Mutational analysis of a minibinder against a redoxin domain-containing protein

The target was a redoxin domain-containing protein from Actinomycetes.

Target sequence: MLTTGETPRQVPLTEHTGRQVTLGGPAARPVLAVFVPFAFSPVCSDELSRLNTVLPELTAAADVVAVSCDPVASLRAWADHDGLGFPLLSDFWPHGAAAQTYGVFDPEQGHARRASVLLDTEGVIRWTTLSPAGKGRDPQLYLAAVGRLVGG

Starting binder sequence: MKLSEEDKEIIREMLREVKGASPFEFHRILNRYSIDLEAEGKTELQYELIFAFNEYRRENFPDI

Here is the predicted structure of the unmutated complex.
């Protein structure tokens, strides 16, 4: 997994809406990237629903995206089903390219680990977290990390 | 939501292919069926196919 102070290379991804986006590099705002193992996972769905409840406070200071190796249509279905209010980025093709770039790809399972990365406006990693399998991430950690970055 | 027997067979066919594959292949198999249904404008069947795939995955690979 990449660590604080490293600058990941830019990775082109497709948003669940079909829009083409780039993860990493210079940006107008800090970016919180939340890697998730699988769309519709009970743990992932709970995590992203809780993230949705603090989204207004987070997006006051940072852009929030989720990233998974699921195909675009699966992410669109997931966002519709759960009412998710932030972009879901498909790392399906080349499979796991973003997760591999960030060192959070599980090659045996073919998906990302439960990792989150906070990028500053220059694309530099300022904070990371990694949760074990079956353990959801607490969105209060995101609020604290974003608050430290922008308060800074 | 009403699925025809033809629609249900498409889902069963996808699941048979998934059952014969390793987890690494799951997204590729699902995507192949999903894009065909999207191209035909069958969005409801596409979503039911995605839901059925994820139910199978949760039951057989619960830590994903």
């Amino acid at each position: 997994m990449l660590t604080t102070g490293e600058t990941p290379r830019q990775v082109p991804l497709t948003e669940h809406t079909g829009r083409q986006v780039t993860l990493g590099g210079p940006a107008a705002r800090p970016v919180l990237a939340v890697f998730v193992p699988f769309a519709f996972s009970p743990v992932c769905s709970d995590e992203l629903s809780r993230l949705n409840t603090v989204l207004p406070e987070l997006t006051a200071a940072a852009d929030v995206v989720a990233v998974s190796c699921d195909p675009v249509a699966s992410l669109r279905a997931w966002a519709d089903h759960d009412g998710l209010g932030f972009p879901l980025l498909s790392d399906f093709w080349p499979h796991g390219a973003a997760a591999q770039t960030y060192g959070v790809f599980d090659p045996e399972q073919g998906h990302a680990r439960r990792a989150s990365v906070l990028l500053d406006t220059e694309g530099v990693i300022r904070w990371t977290t990694l949760s074990p399998a079956g353990k959801g991430r607490d969105p209060q950690l995101y609020l604290a990390a974003v608050g430290r970055l922008v308060g800074g | 939501m009403k699925l025809s027997e033809e629609d249900k067979e498409i889902i069963r066919e996808m699941l048979r292919e998934v059952k014969g594959a390793s987890p690494f292949e799951f997204h590729r198999i699902l995507n192949r069926y999903s894009i065909d249904l999207e191209a035909e404008g069958k969005t409801e069947l596409q979503y039911e196919l995605i839901f059925a795939f994820n139910e199978y995955r949760r039951e057989n690979f619960p830590d994903i």

All structures and outcomes described here were predicted by computation, and none was measured experimentally.

Step 1. The first mutation, p.Tyr47His, was predicted to hurt binding severely relative to the template (the best binder so far, here the starting sequence). Tyr47, in the binder's third helix, had rested on target Ala77 and formed a hydrogen bond with target Asp80. With histidine, the binder could not be placed reliably on the target. The shorter, more polar ring may have been unable to cover the alanine while also reaching the carboxylate. Tyrosine was retained.

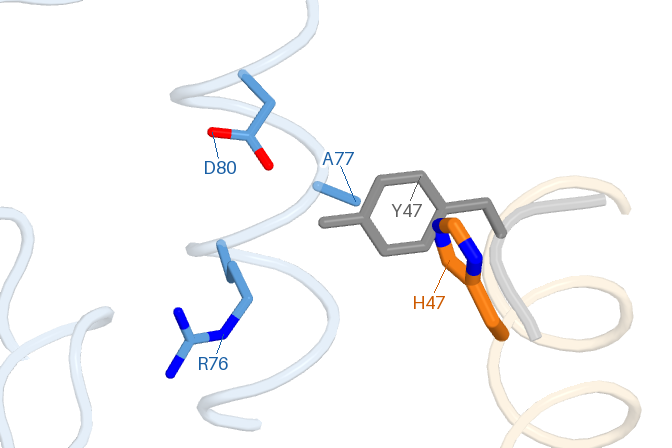
Binder p.Tyr47His beside target Arg76, Ala77 and Asp80, with the old side chain in gray, the new one in orange and target residues in blue. These views use one predicted model apiece and draw its polar contacts as dashes; the text goes by what most predictions agree on, which may be fewer bonds.

Step 2. The p.Asn54Ala variant was predicted to bind more tightly than the template. Both residues, in helix 3, lay against target Phe40, and a methyl group plausibly suited this aromatic surface better than an amide that needs polar partners. Elsewhere, the backbone of binder Ile64 gained a hydrogen bond to target Arg114, while binder His27 and Phe53 lost their packing against target Phe38. The variant became the template.

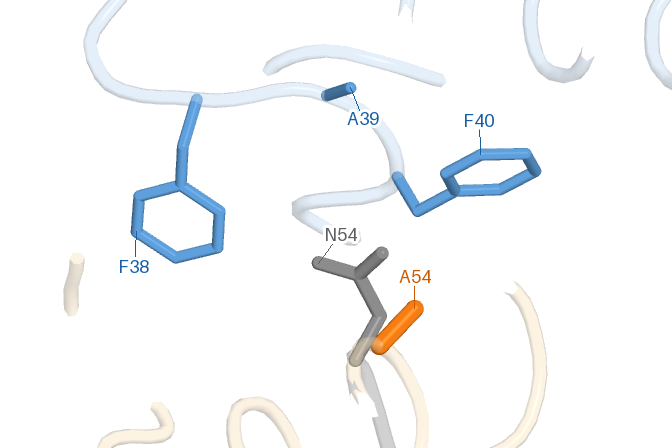
Binder p.Asn54Ala beside target Phe38, Ala39 and Phe40.

Step 3. Predicted affinity after p.Leu30Val was greatly reduced. Leu30, in helix 2, had only grazed target Ser74, yet the valine variant gave no dependable model of the complex. So marginal a contact did not explain the result, and the template was kept.

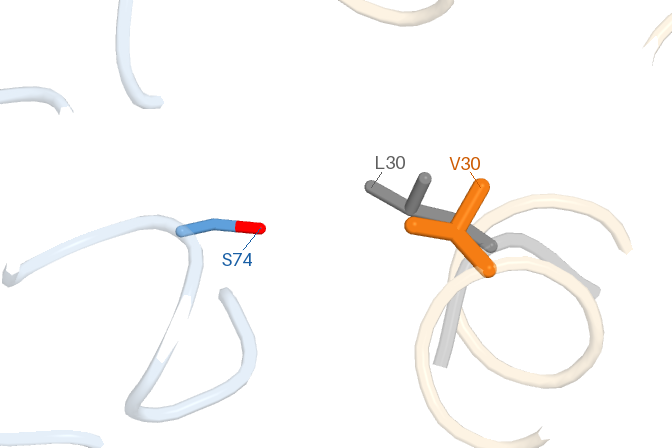
Binder p.Leu30Val beside target Ser74.

Step 4. The combination p.Phe24Gln/p.Gln46Asn/p.Ile64Thr was expected to weaken binding substantially. In helix 2, Phe24 had packed against target Phe105 and Gly110, whereas glutamine formed a hydrogen bond to the backbone of target Pro107. In helix 3, Gln46 had bonded to target Arg76, but the shorter asparagine merely brushed target Ala73. At the C-terminus, Thr64 preserved the contacts of isoleucine and added target Pro37. Binder Arg57 gained a bond to the target Gln109 backbone, but binder His27 and Tyr47 lost bonds to the target Cys69 backbone and Arg76, respectively. The new contacts apparently did not offset the losses, although no single mutation could be blamed. None was kept.

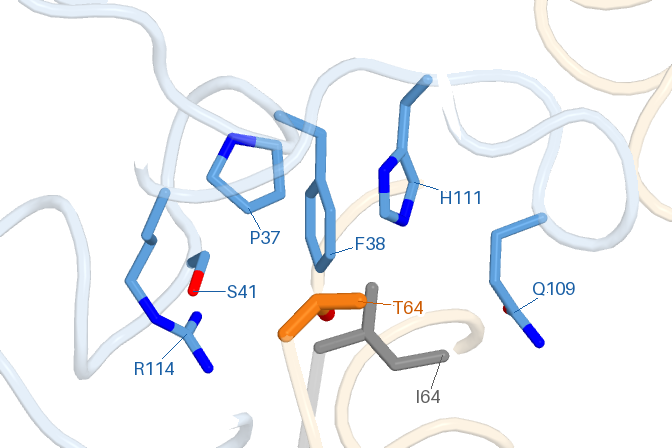
Binder p.Ile64Thr beside target Pro37, Phe38, Ser41, Gln109, His111 and Arg114.

Step 5. The p.Phe24Ile/p.Leu30Gly/p.Phe51Gln variant was predicted to bind far less tightly than the template, and its position on the target was uncertain. It removed the binder's Phe24 ring from target Phe105 and Gly110, and its Phe51 ring, in helix 3, from target Phe40 and His81. Glycine at position 30, near target Ser74, may also have destabilized helix 2. These effects could not be separated, and the variant was discarded.

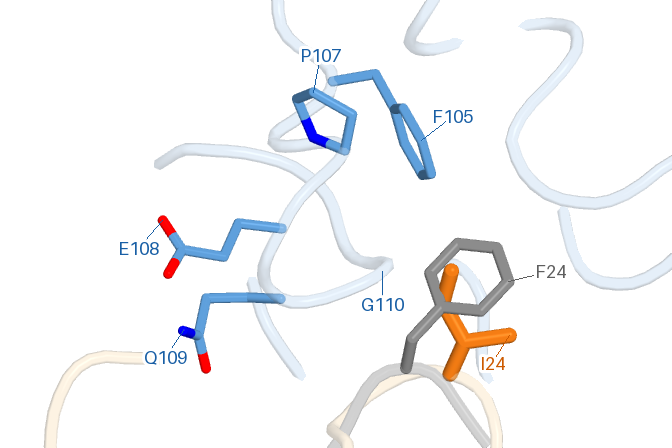
Binder p.Phe24Ile, with the variant superposed on the earlier design's pose, beside target Phe105, Pro107, Glu108, Gln109 and Gly110.

Step 6. Computed affinity after p.His27Ala fell sharply. From helix 2, His27 had packed against target Cys69, Asp70, Pro71, Phe92 and His95, with hydrogen bonds to Asp70 and the Cys69 backbone. Alanine reached only Phe92. Binder Phe24 moved from target Phe105 and Gly110 to His95, and binder Gln46 lost its bond to target Arg76. A new salt bridge between binder Arg57 and target Asp70 did not compensate. The site appeared to need the imidazole's combination of a flat packing surface and hydrogen-bonding nitrogens, and His27 was retained.

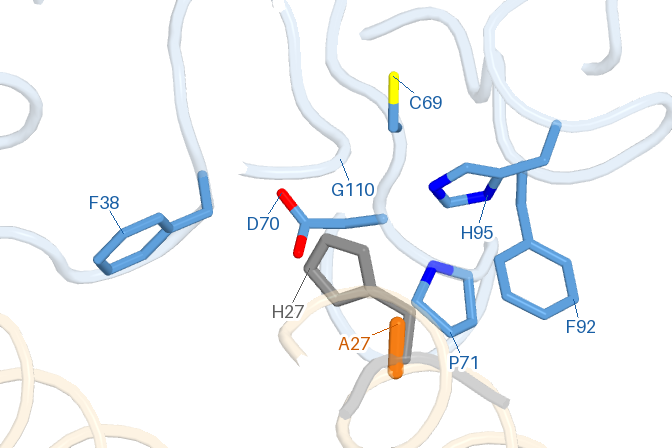
Binder p.His27Ala beside target Phe38, Cys69, Asp70, Pro71, Phe92, His95 and Gly110.

Step 7. Taken together, p.Phe24Val/p.Asp63Gly/p.Ile64Phe were predicted to help binding. Val24 kept the contact with target Gly110 and exchanged Phe105 for Glu108. In the binder's tail, Asp63 had scarcely reached target Ala133 and Gly134, whereas Gly63 formed a main-chain hydrogen bond with Gly134. Phe64 retained packing on target Phe38 and His111 and extended it to Pro37 and Gln109. Its backbone kept the bond to target Ser41 and traded the one to Arg114 for one to the Val43 backbone. Glycine's flexibility may have let the tail lie closer while the larger ring covered more surface, but individual contributions were not resolved. All three mutations entered the template.

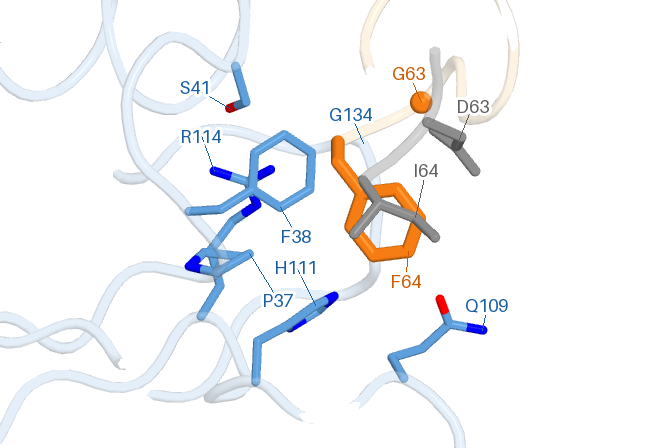
Binder p.Asp63Gly/p.Ile64Phe beside target Pro37, Phe38, Ser41, Gln109, His111, Arg114 and Gly134.

Step 8. The p.Asn31Gln/p.Phe51Thr/p.Arg57Met variant was modelled as binding much less tightly than the template, and it sat differently on the target. Asn31, in helix 2, had packed on target Pro71 and Phe92. Glutamine kept Pro71 and bonded to the target Cys69 backbone, while binder His27 lost that bond and its packing on Cys69 and Asp70, touching target Phe38 instead. Binder Ile35 came to rest on Pro71 and Phe92. In helix 3, Thr51 only skimmed target Ala77 and His81, losing the aromatic contact with Phe40, and Met57 met target Ser41 where arginine had met Phe38. Displacement of His27 and removal of the Phe51 ring were both plausible causes. The template was unchanged.

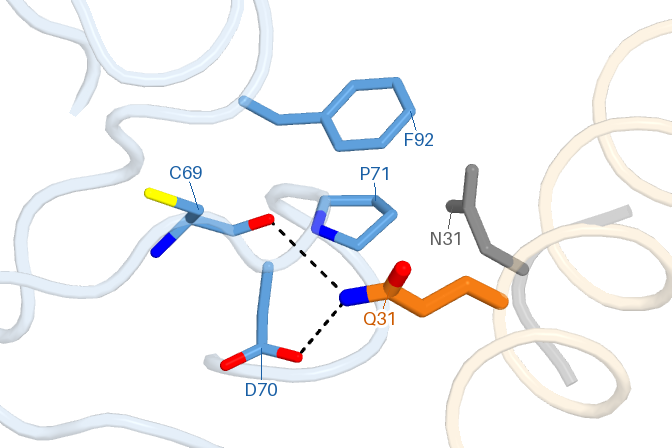
Binder p.Asn31Gln, with the old binder superposed on the new pose, beside target Cys69, Asp70, Pro71 and Phe92.

Step 9. Predicted affinity after p.Arg28Phe/p.Arg57Phe was greatly reduced. Arg28, in helix 2, had made only glancing contact with target Phe92, whereas phenylalanine packed against Phe92, Trp93 and His95. Phe57 kept arginine's contact with target Phe38 and added Ser41. However, binder His27 again left target Cys69 for Phe38, and binder Glu38 lost its salt bridge with target Arg76. The added packing seemed not to outweigh these disruptions, and the pair was not adopted.

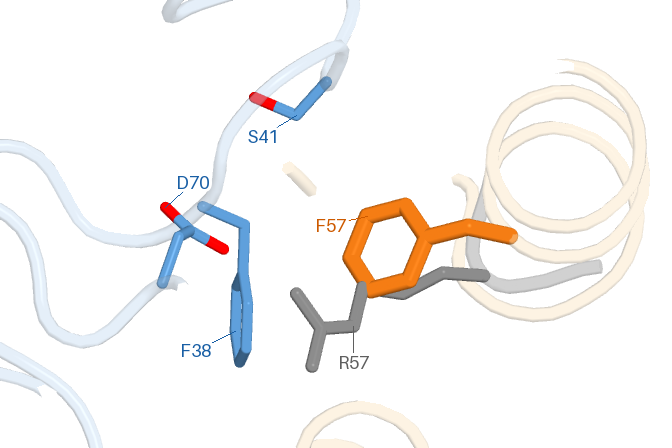
Binder p.Arg57Phe beside target Phe38, Ser41 and Asp70.

Step 10. The helix 3 mutations p.Gln46Phe/p.Ile50Leu/p.Ala54Gly were predicted to impair binding severely, and no credible complex emerged. In the template, Gln46 lightly touched target Ala73 and Arg76, Ile50 fitted among target Phe40, Ala73, Ser74 and Ala77, and Ala54 lay on Phe40. Added bulk at 46, altered branching at 50, or loss of a helix-favoring methyl group at 54 could each have spoiled this fit. None was carried forward.

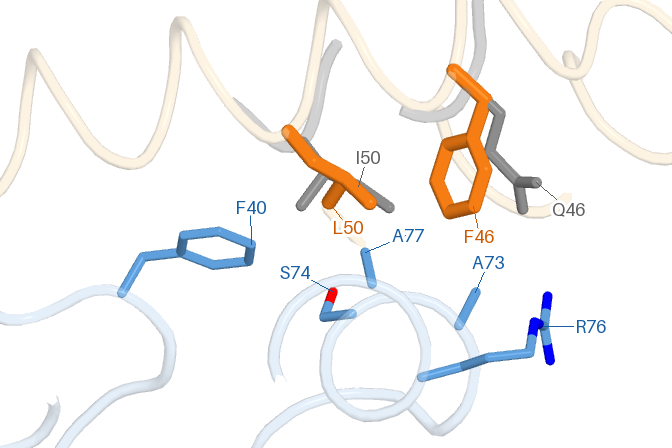
Binder p.Gln46Phe/p.Ile50Leu beside target Phe40, Ala73, Ser74, Arg76 and Ala77.

Step 11. The p.Arg28Phe/p.Asn31Glu variant was expected to bind more tightly than the template. Phe28 again replaced a slight contact with packing against target Phe92, Trp93 and His95, this time without disturbing binder His27. Glu31 lay on target Pro71 and Phe92, as asparagine had, and binder Phe64 gained contact with target Ala133. A ring meeting an aromatic cluster offered a likely explanation, although a contribution from glutamate was not excluded. The result also cast suspicion on Phe57 for the loss in step 9. Both mutations joined the template.

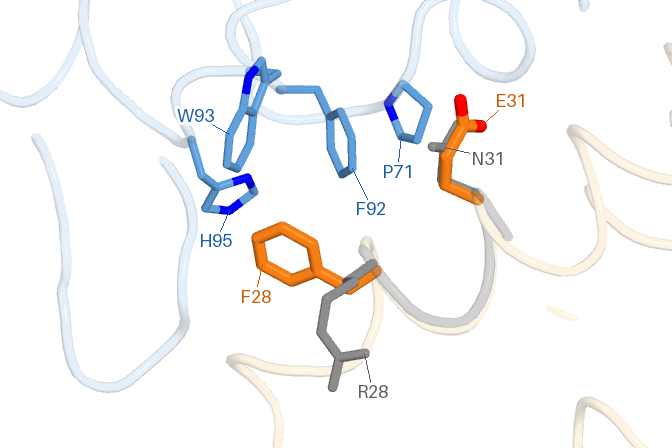
Binder p.Arg28Phe/p.Asn31Glu beside target Pro71, Phe92, Trp93 and His95.

Step 12. Computed affinity after p.Lys8Arg/p.Leu30Val/p.Asp36Arg was essentially unchanged. Position 8 in helix 1 and position 36 in helix 2 made no consistent contact with the target before or after mutation. Val30, like leucine, grazed target Ser74, and binder Phe64 lost its contact with target Ala133. The contrast with step 3 suggested that tolerance of Val30 depended on the rest of the sequence, perhaps on the interface gains made since. The existing template was kept.

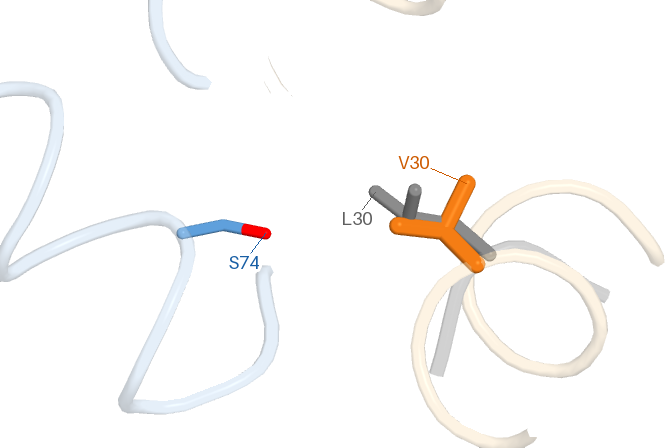
Binder p.Leu30Val beside target Ser74.

Step 13. In the prediction, p.Phe28Trp/p.Tyr47His/p.Ile50Met was highly detrimental to binding and left the binder without a well-defined placement. The mutations altered the binder's contacts with the target Phe92 cluster, with target Ala77 and Asp80, and with the surface around target Phe40 and Ala73, respectively. Because His47 alone had given the same result in step 1, little could be concluded about Trp28 or Met50. The variant was set aside.

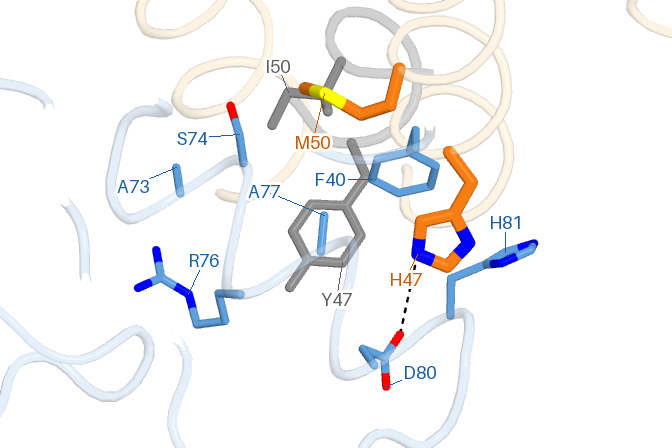
Binder p.Tyr47His/p.Ile50Met beside target Phe40, Ala73, Ser74, Arg76, Ala77, Asp80 and His81.

Step 14. The single mutant p.Arg57Phe was predicted to bind far less tightly than the template. Phenylalanine packed on target Phe38 as arginine had, but binder His27 again touched Phe38 and lost its bond to the target Cys69 backbone. Binder Phe64 also lost its bond to target Ser41 and its contact with Ala133. A rigid ring may have unsettled these neighboring anchors, and arginine's charge may have been useful near target Asp70. This supported Phe57 as the liability in step 9, and Arg57 was retained.

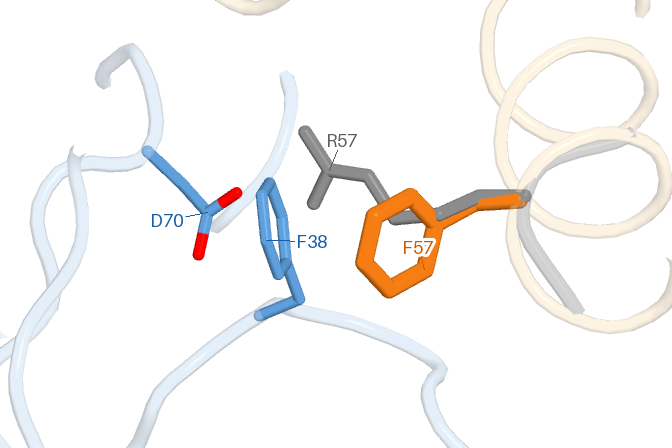
Binder p.Arg57Phe beside target Phe38 and Asp70.

Step 15. Predicted affinity after p.Ser34Ala/p.Thr43Leu was reduced. Position 34, in helix 2, remained in slight contact with target Ala73, and position 43, in helix 3, had no persistent target contact in either form. Binder Leu30 gained packing on target Pro71, but binder Tyr47 lost its bond to target Asp80, and binder Phe64 lost target Ala133. The effect was probably indirect, perhaps through a small adjustment of the helices. Neither mutation was kept.

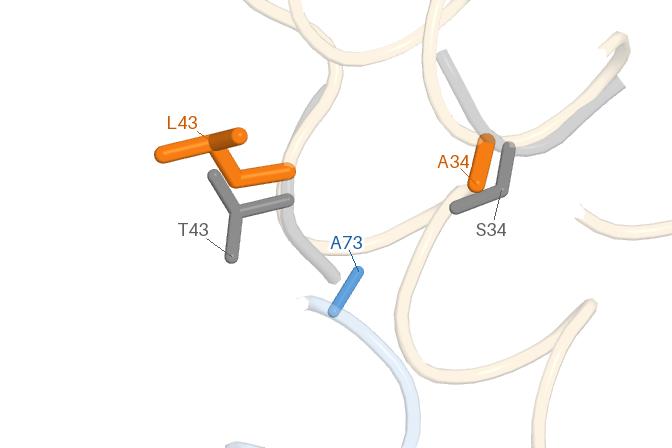
Binder p.Ser34Ala/p.Thr43Leu beside target Ala73.

Step 16. The mutation p.Phe28Asn was predicted to weaken binding. Asparagine hardly reached target Phe92 and gave up the ring's contacts with Trp93 and His95, while binder Val24 lost its packing on target Gly110. This isolated change supported the inference that aromatic packing at position 28 contributed to the gain in step 11. Phe28 was retained.

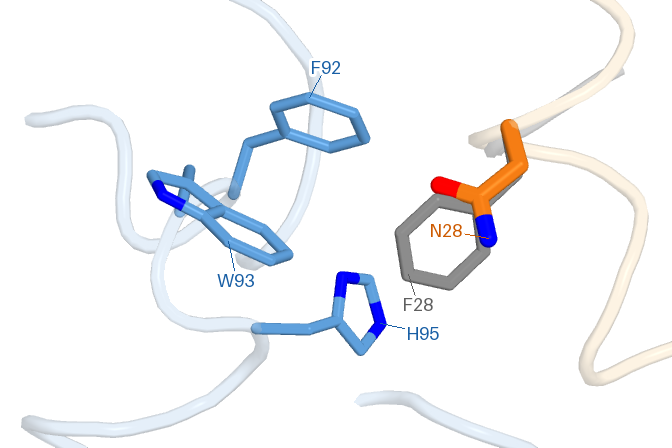
Binder p.Phe28Asn beside target Phe92, Trp93 and His95.

The best design overall was the template from step 11, carrying p.Phe24Val/p.Arg28Phe/p.Asn31Glu/p.Asn54Ala/p.Asp63Gly/p.Ile64Phe. Its interface was modelled with confidence, and it was predicted to bind far better than the starting design.

Final binder sequence: MKLSEEDKEIIREMLREVKGASPVEFHFILERYSIDLEAEGKTELQYELIFAFAEYRRENFPGF

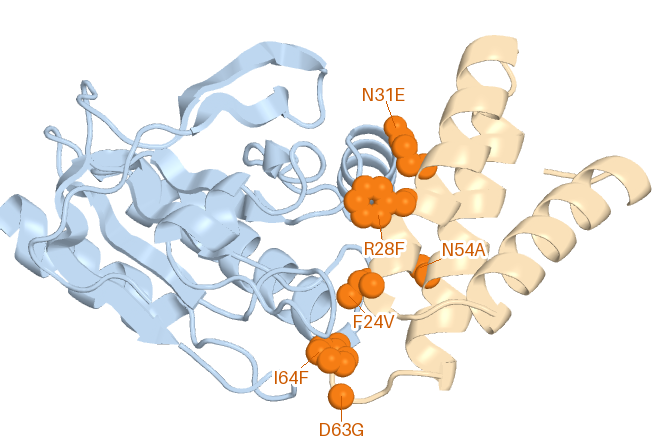
The final complex, with the target in pale blue, the binder in pale orange and side chains that differ from the start as orange spheres.

On binder helix 2, the predictions favored histidine at 27, bonded to target Asp70 and the Cys69 backbone, and phenylalanine at 28 against target Phe92, Trp93 and His95. On helix 3, they favored tyrosine at 47 to span target Ala77 and Asp80, a small nonpolar alanine at 54 against target Phe40, and arginine over phenylalanine at 57 beside target Phe38. Hydrophobic Ile50 and Phe51 also covered Phe40, but were changed only in combinations. Binder Glu38 and Gln46 supplied polar partners for target Arg76. Val24, Gly63 and Phe64 were favored as a group, with the tail bonding to target Ser41, Val43 and Gly134 through its backbone, while the benefit of Glu31 itself remained unresolved. The predictions disfavored alanine at 27, asparagine at 28, histidine at 47 and phenylalanine at 57. More generally, added packing or hydrogen bonds did not improve predicted binding in any variant in which His27 lost its hold on target Cys69.